# Designing a minibinder for a UvrD-like helicase domain

The target is a UvrD-like helicase C-terminal domain-containing protein from Actinomycetes.

Target sequence: MLTHLGRPDGQVEELTRGYRVPAQVIDYAARLLPHITPELRRPASFRHSADALRLTRTTPEETIAATVTACATALAGEGSVGLTAVDGDIPELHRALSGSGFRHTVLGSNGASLQAERLTLTPVSLAKGLEFDIVLVVEPARIARAEHRGLQRLYVALTRAVSNLHVIHAHPLPELREREPATAP

Starting binder: DDDDFEDEILVIYLYLYRHLRRHYGFTRRQFERFFSRILDELLEKLREVSKDGGQIEIILPFEDGNIVIRIINDRTGREEVLTRYIDDHHHHHQ

In silico complex, binder last:
Amino acid sequence: MLTHLGRPDGQVEELTRGYRVPAQVIDYAARLLPHITPELRRPASFRHSADALRLTRTTPEETIAATVTACATALAGEGSVGLTAVDGDIPELHRALSGSGFRHTVLGSNGASLQAERLTLTPVSLAKGLEFDIVLVVEPARIARAEHRGLQRLYVALTRAVSNLHVIHAHPLPELREREPATAP
Amino acid sequence: DDDDFEDEILVIYLYLYRHLRRHYGFTRRQFERFFSRILDELLEKLREVSKDGGQIEIILPFEDGNIVIRIINDRTGREEVLTRYIDDHHHHHQ
């Protein structure tokens, strides 16, 4: 996986020095932060939550299996579970969850179930305003690339968790320099 | 080919900023100063855990006023841990 960013590596001397990664990431994050709705501050004494982040780097061919495993782990705990992905990936995830025997709701489906399930499969376009105790986000890079406002969608997805966030990724996010469309020859 | 961990750093940055803002009242400037102090060590540990290939898992569990970052290679079994105390005095000077 890490070599994916190295594909244009011969022409990107700044990346090969390693000193540019923090600046590029900070600049990228800065572009995301102005689009964020402010959250109310929650003093620790007001709310007891164990915030945890887990990032799993996997391969494209193992992403579905890793996601199913992460769902099983989340469901073994307590609380609501939201699984968020780019809209185009929802059918494949739905099939995988069904084939693995997970009861779940697909948000935005026709004839939506009247019964609440602990696991909700959430297209990223519908994630705003929702919160879950445990959130799994699949393939942030696909969220970021899918539309003009993909970075805003990504930030929304990453902030739906009350207690636990698990990110599963196989593809690298677009590097800021590689995504400068005006500089492409 | 040394990799630069852009995805991991971005997600960690956004998560920590939200966490520290919500629970400790960090401003963005305070957070960026805090994050800059851990970034070199975080990158060093990411490189060390990943240098022989394999899959990487990064875990930030909640611990008593500390940020703990565990970096684990599932294939090789290598693990590194970065721990940082969240300094309350930092808020008084910022």

Structures and outcomes alike are computed: a prediction, not an experiment, decides each verdict.

## The binder's first strand

Q: What is the predicted binding outcome of the binder swap E57A?

A: A large reduction. In the starting design, our reference, E57 sits on the first strand and forms a salt bridge with target R54. Alanine has neither the charge nor the reach for that pairing, and the variant cannot be placed reliably on the target. The lost bridge is the likely cause, and E57 stays.

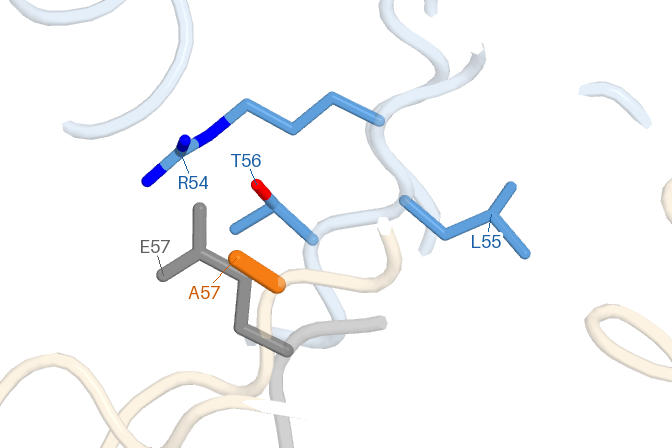
E57A beside target R54, L55 and T56, with the old side chain gray, the new one orange and target residues blue. The close-ups each come from a single predicted structure, whose polar contacts are dashed; the text goes by what most predictions agree on, which may be fewer bonds.

Q: Judge the I58E variant: does predicted binding drop?

A: Yes, sharply. Binder I58 makes a backbone hydrogen bond with target L55 and rests against that residue. With glutamate, no dependable complex emerges. Its backbone could make the same bond, so the trouble is probably a charge placed against a nonpolar surface. The reference is unchanged.

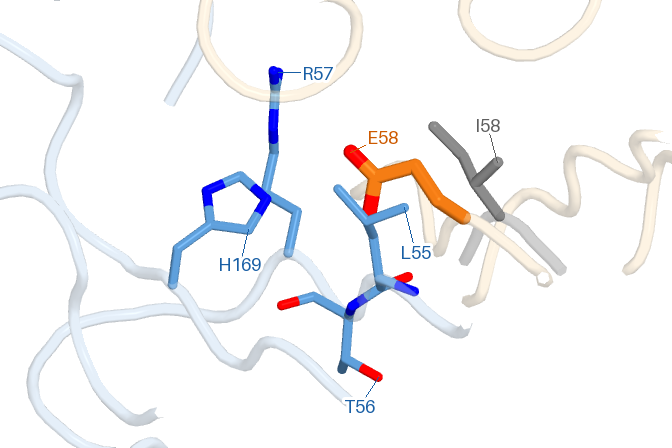
I58E laid onto the earlier pose, near target L55, T56, R57 and H169.

Q: Does I58L cost us anything in modelled binding?

A: No, it is predicted to gain binding. The binder shifts, and the backbone bond from position 58 moves from target L55 to L53. Binder Y15 gains a hydrogen bond to the backbone of target S163 and a contact with L165, while binder R28 trades target A30 for P34. Binder D4 leaves target V21, and binder I56 loses its backbone bond to target R57.

Leucine is hydrophobic like isoleucine but branches farther from the backbone, which may let the strand settle differently. This variant becomes the reference.

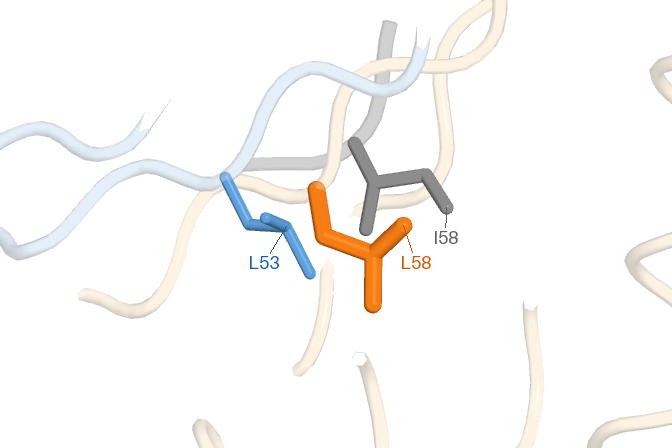
I58L beside target L53, with the old binder laid onto the new pose.

Q: Would the binder be expected to bind better or worse after L58W?

A: Much worse, apparently. Binder L58 pairs backbone to backbone with target L53, whereas the tryptophan variant has no clear placement. Hydrophobicity alone seems insufficient, perhaps because the large ring crowds the paired strands. L58 stays.

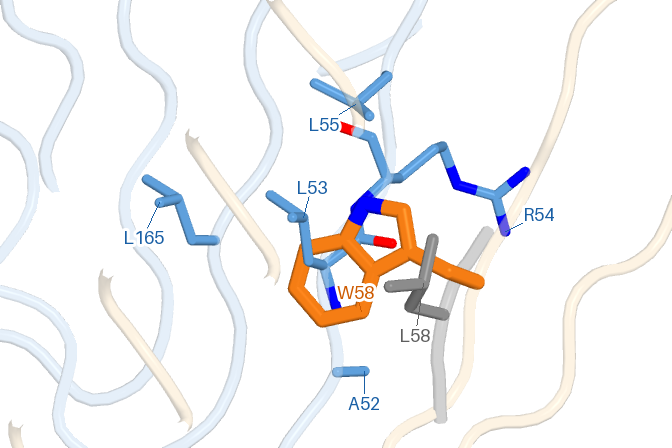
L58W laid onto the earlier pose, among target A52, L53, R54, L55 and L165.

## The helices and their neighbouring strand and loop

Q: Does the variant with Y13R and L39Q represent an improvement in predicted binding?

A: No, a large regression. Y13 on the binder's first helix covers target I26, A29 and L33, and L39 on its second helix also meets I26. After the swaps, the binder's position is uncertain. Both bring strongly polar groups to a nonpolar patch, so either could be responsible. Neither is kept.

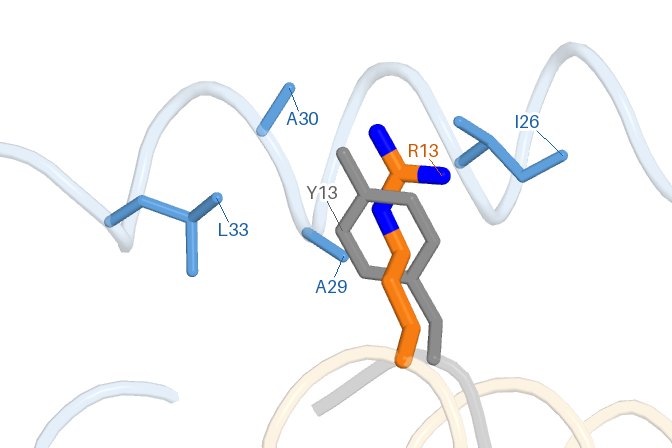
Y13R laid onto the earlier pose, facing target I26, A29, A30 and L33.

Q: What is the computed binding outcome of L14K with F62D?

A: A steep reduction. Binder L14, on the first helix, nestles against target Y155 and L158. Binder F62, in a loop, lies along target R47 through D51 and shares a backbone bond with S49. No convincing complex remains. Burying lysine's charge and removing the aromatic ring are both plausible costs, but this variant cannot separate them. The reference stands.

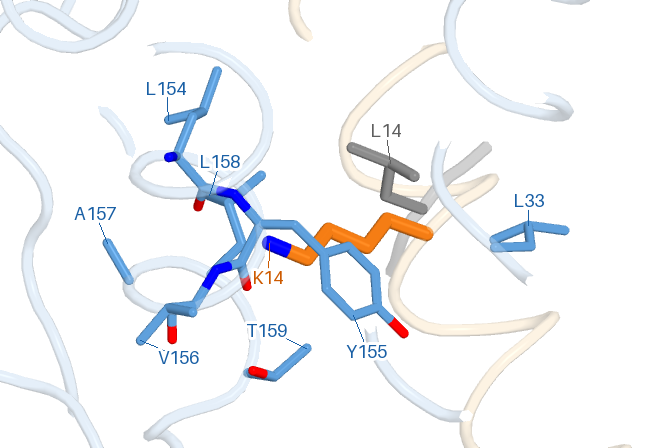
L14K laid onto the earlier pose, near target L33, Y155, L158 and T159.

Q: Judge the E6D variant: does modelled binding drop?

A: Yes, it drops a long way. E6, early in the binder's first helix, touches target V21 and forms a salt bridge with R177. Aspartate keeps the charge, yet the prediction finds no trustworthy arrangement. Being one carbon shorter, it may fail to reach those partners. E6 stays.

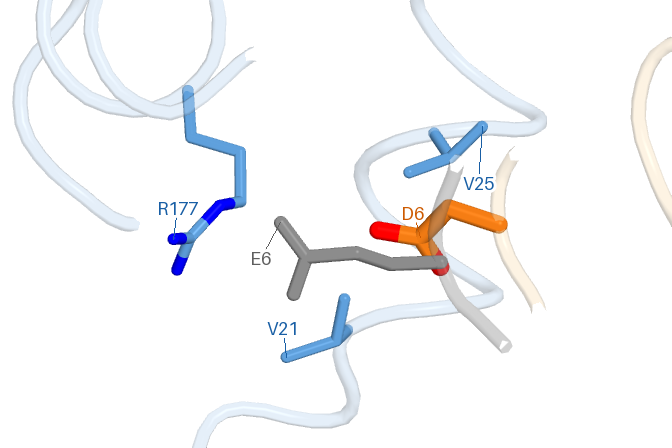
E6D laid onto the earlier pose, with target V21, V25 and R177.

Q: Do E57R and I59F together cost us anything in predicted binding?

A: Yes, the predicted loss is large. Binder E57 lies against target R54 and pairs with its charge, while binder I59 only grazes target A50, D51 and A52. The variant's docking is unresolved. Arginine facing arginine should repel, which fits the E57A result, although the added bulk at 59 may also matter. Both swaps are discarded.

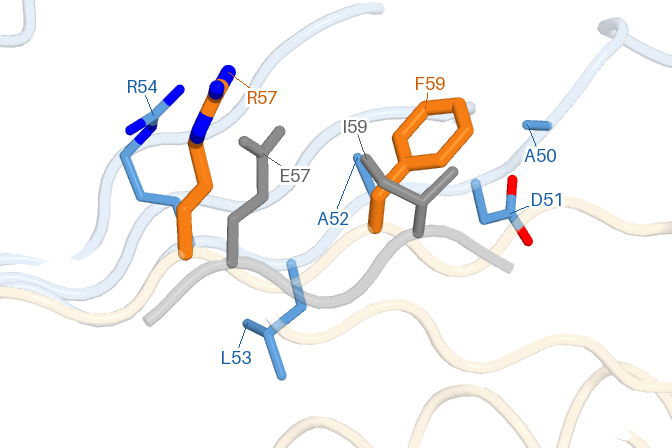
E57R and I59F laid onto the earlier pose, along target A50 through R54.

Q: Should we expect better or worse binding after I12F and R18S?

A: Far worse, by the prediction. On the binder's first helix, I12 contacts target L55, and R18 rests on target T159 while hydrogen bonding to the backbone of A161. The variant yields no reliable contacts to compare. Phenylalanine may crowd its site, and serine is probably too short to replace arginine, but neither effect is isolated. The reference stands.

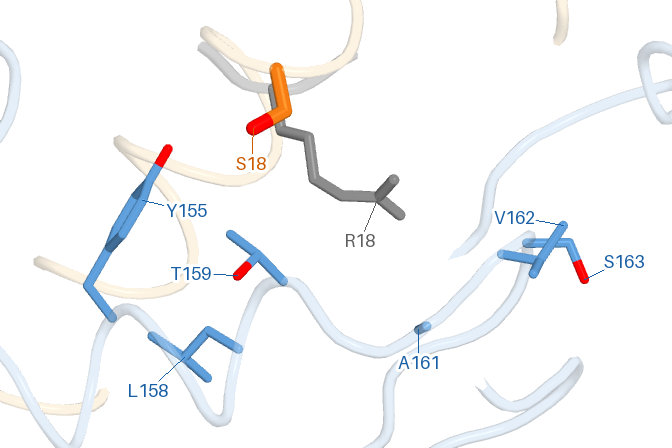
R18S laid onto the earlier pose, near target T159, A161, V162 and S163.

Q: Does the L58K variant represent an improvement in computed binding?

A: No, a severe regression. The backbone pairing of binder L58 with target L53 gives way to an uncertain placement. Both charge signs have now fared badly here, suggesting that the site needs a nonpolar side chain. L58 stays.

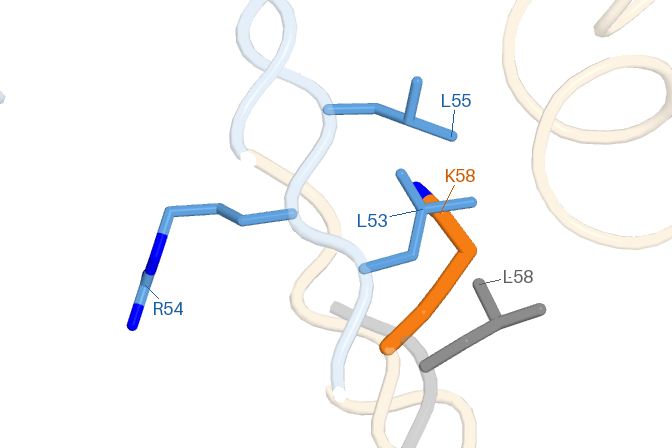
L58K laid onto the earlier pose, beside target L53, R54 and L55.

Q: What is the predicted binding outcome of Y15F with L58E?

A: A large reduction. Binder Y15, on the first helix, sits among target D51, A52, L53 and L165 and hydrogen bonds to the backbones of A52 and S163. Binder L58 pairs with target L53. Removing the hydroxyl and charging the strand leaves no dependable complex. Glutamate at 58 has already fared badly alone, so it is the likelier cause, and we learn little about Y15F. This variant is set aside.

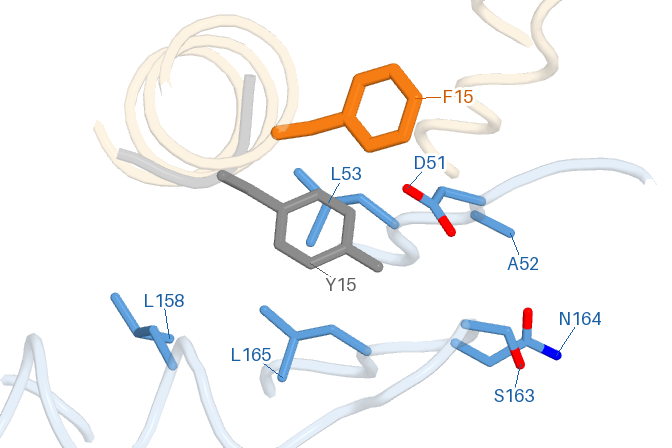
Y15F laid onto the earlier pose, among target D51, A52, L53, S163 and L165.

Q: Judge the L43W variant: does expected binding drop?

A: Yes, steeply. L43 on the binder's second helix leans on target P22, in a loop. With tryptophan, the binder finds no well-defined position. The ring may be too bulky, though that contact alone does not explain so large an effect. L43 stays.

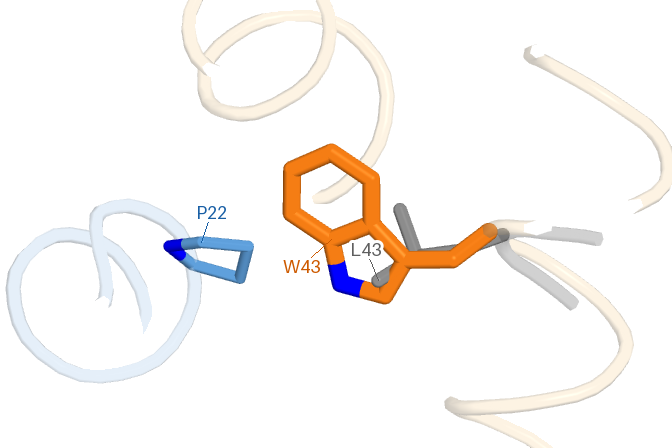
L43W laid onto the earlier pose, next to target P22.

Q: Do Y13M and E57K cost us anything in modelled binding?

A: Yes, a great deal. Binder Y13 spans target I26, A29 and L33, and binder E57 bridges to target R54. Neither new side chain can be placed with confidence. Methionine is nonpolar but lacks the ring's broad face, and lysine reverses the charge. The result fits a need for an acid at 57 without clearing Y13M. Neither is kept.

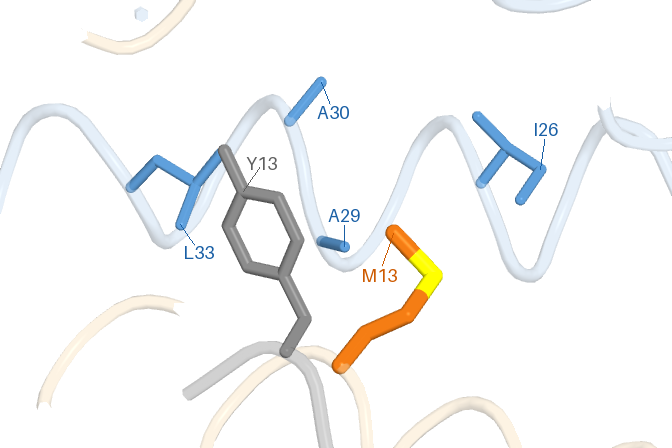
Y13M with target I26, A29, A30 and L33.

Q: Would the binder be predicted to bind better or worse after F62P?

A: Much worse. Binder F62 lines target R47 through D51 and bonds to the backbone of S49, while the proline variant has no credible docking. Proline removes the aromatic surface, lacks a backbone NH and restricts the loop's shape, any of which could matter. F62 stays.

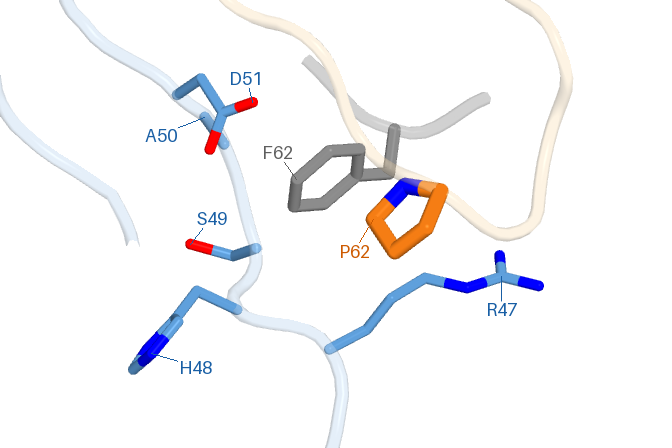
F62P laid onto the earlier pose, along target R47 through D51.

## The helical face

Q: Does the variant with D7L and Y15F represent an improvement in predicted binding?

A: Yes, an improvement. Binder D7, on the first helix, touches target P172 and L173 and hydrogen bonds to the backbone of L173. Leucine gives up that bond and settles against target P140, H169 and L173. Binder F15 loses tyrosine's hydrogen bonds but still meets target D51, A52, L53 and L165.

Nearby, binder D4 gains a backbone hydrogen bond to target R57, binder I9 takes over from E6 against target V21, and binder L10 trades target V25 for Y28. Binder L14 loses target Y155. Better nonpolar packing may outweigh the lost bonds, but neither swap can be credited alone. Both enter the new reference.

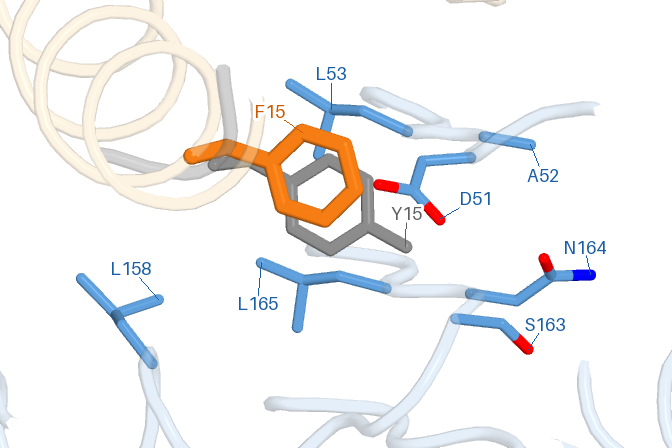
Y15F among target D51, A52, L53, S163 and L165.

Q: What is the computed binding outcome of Y13K with L43Q?

A: A reduction. Binder Y13 covers target I26, A29, A30 and L33. Of these, lysine keeps only I26, and it turns to touch target V21 and bond to its backbone. Binder L43 rests on target Y19 and V21, whereas glutamine merely brushes Y19.

The binder shifts, with its D3 and D4 gaining salt bridges to target R57 and R177 respectively, and its F5 meeting R57. Meanwhile binder D4 loses its bond to target R57, binder E6 leaves target V25, and binder L7 leaves target L173. The new polar contacts apparently do not repay the lost packing, though each swap's share is unknown. The reference stands.

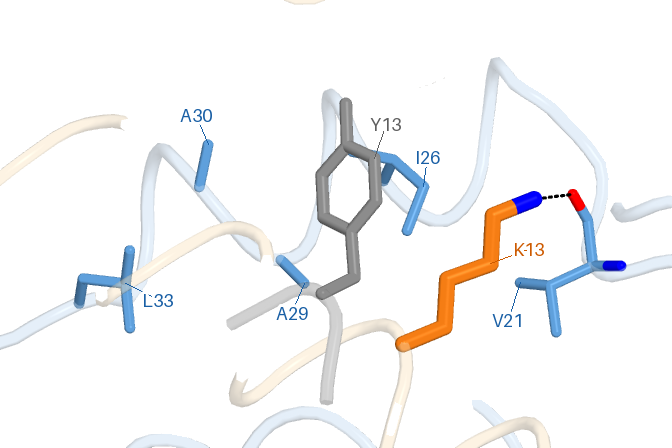
Y13K with target V21, I26, A29, A30 and L33.

## The whole interface

The best design carries D7L, Y15F and I58L. It has a confidently modelled interface and is predicted to bind far better than the start.

Final binder: DDDDFELEILVIYLFLYRHLRRHYGFTRRQFERFFSRILDELLEKLREVSKDGGQIELILPFEDGNIVIRIINDRTGREEVLTRYIDDHHHHHQ

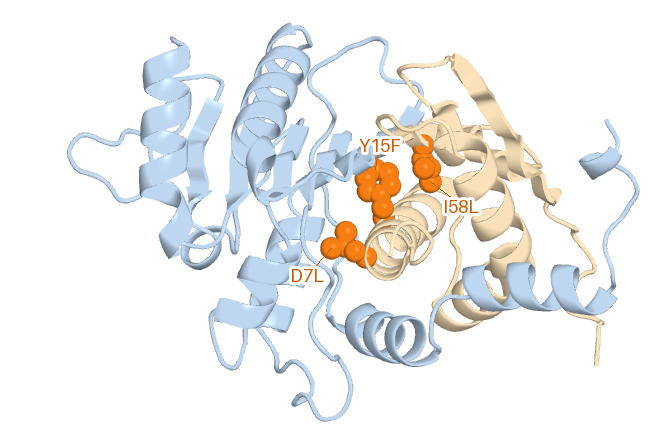
The final complex, with the target pale blue, the binder pale orange and side chains that differ from the start as orange spheres.

The predictions favor a binder strand that pairs with the target's backbone from D51 to L55. On that strand they prefer glutamate at 57, facing target R54, and a medium-sized nonpolar side chain at 58, where leucine does best of those tried. In the following loop, they favor phenylalanine at 62 against target H48 through D51.

On the binder's helices, they favor leucine at 7 together with phenylalanine at 15, tyrosine at 13 over target I26, A29 and L33, and leucine at 43 beside target Y19 and V21. Glutamate is preferred to aspartate at binder position 6. Binder I12, L14, R18 and L39 are sensible to retain, although they, like Y13, are changed only in paired swaps.

The predictions argue against removing or reversing the binder's charge at 57, putting either charge at 58, placing tryptophan at 43 or 58, and using proline at 62. They also disfavor exchanging the helices' hydrophobic contacts for polar ones, even when new salt bridges appear elsewhere.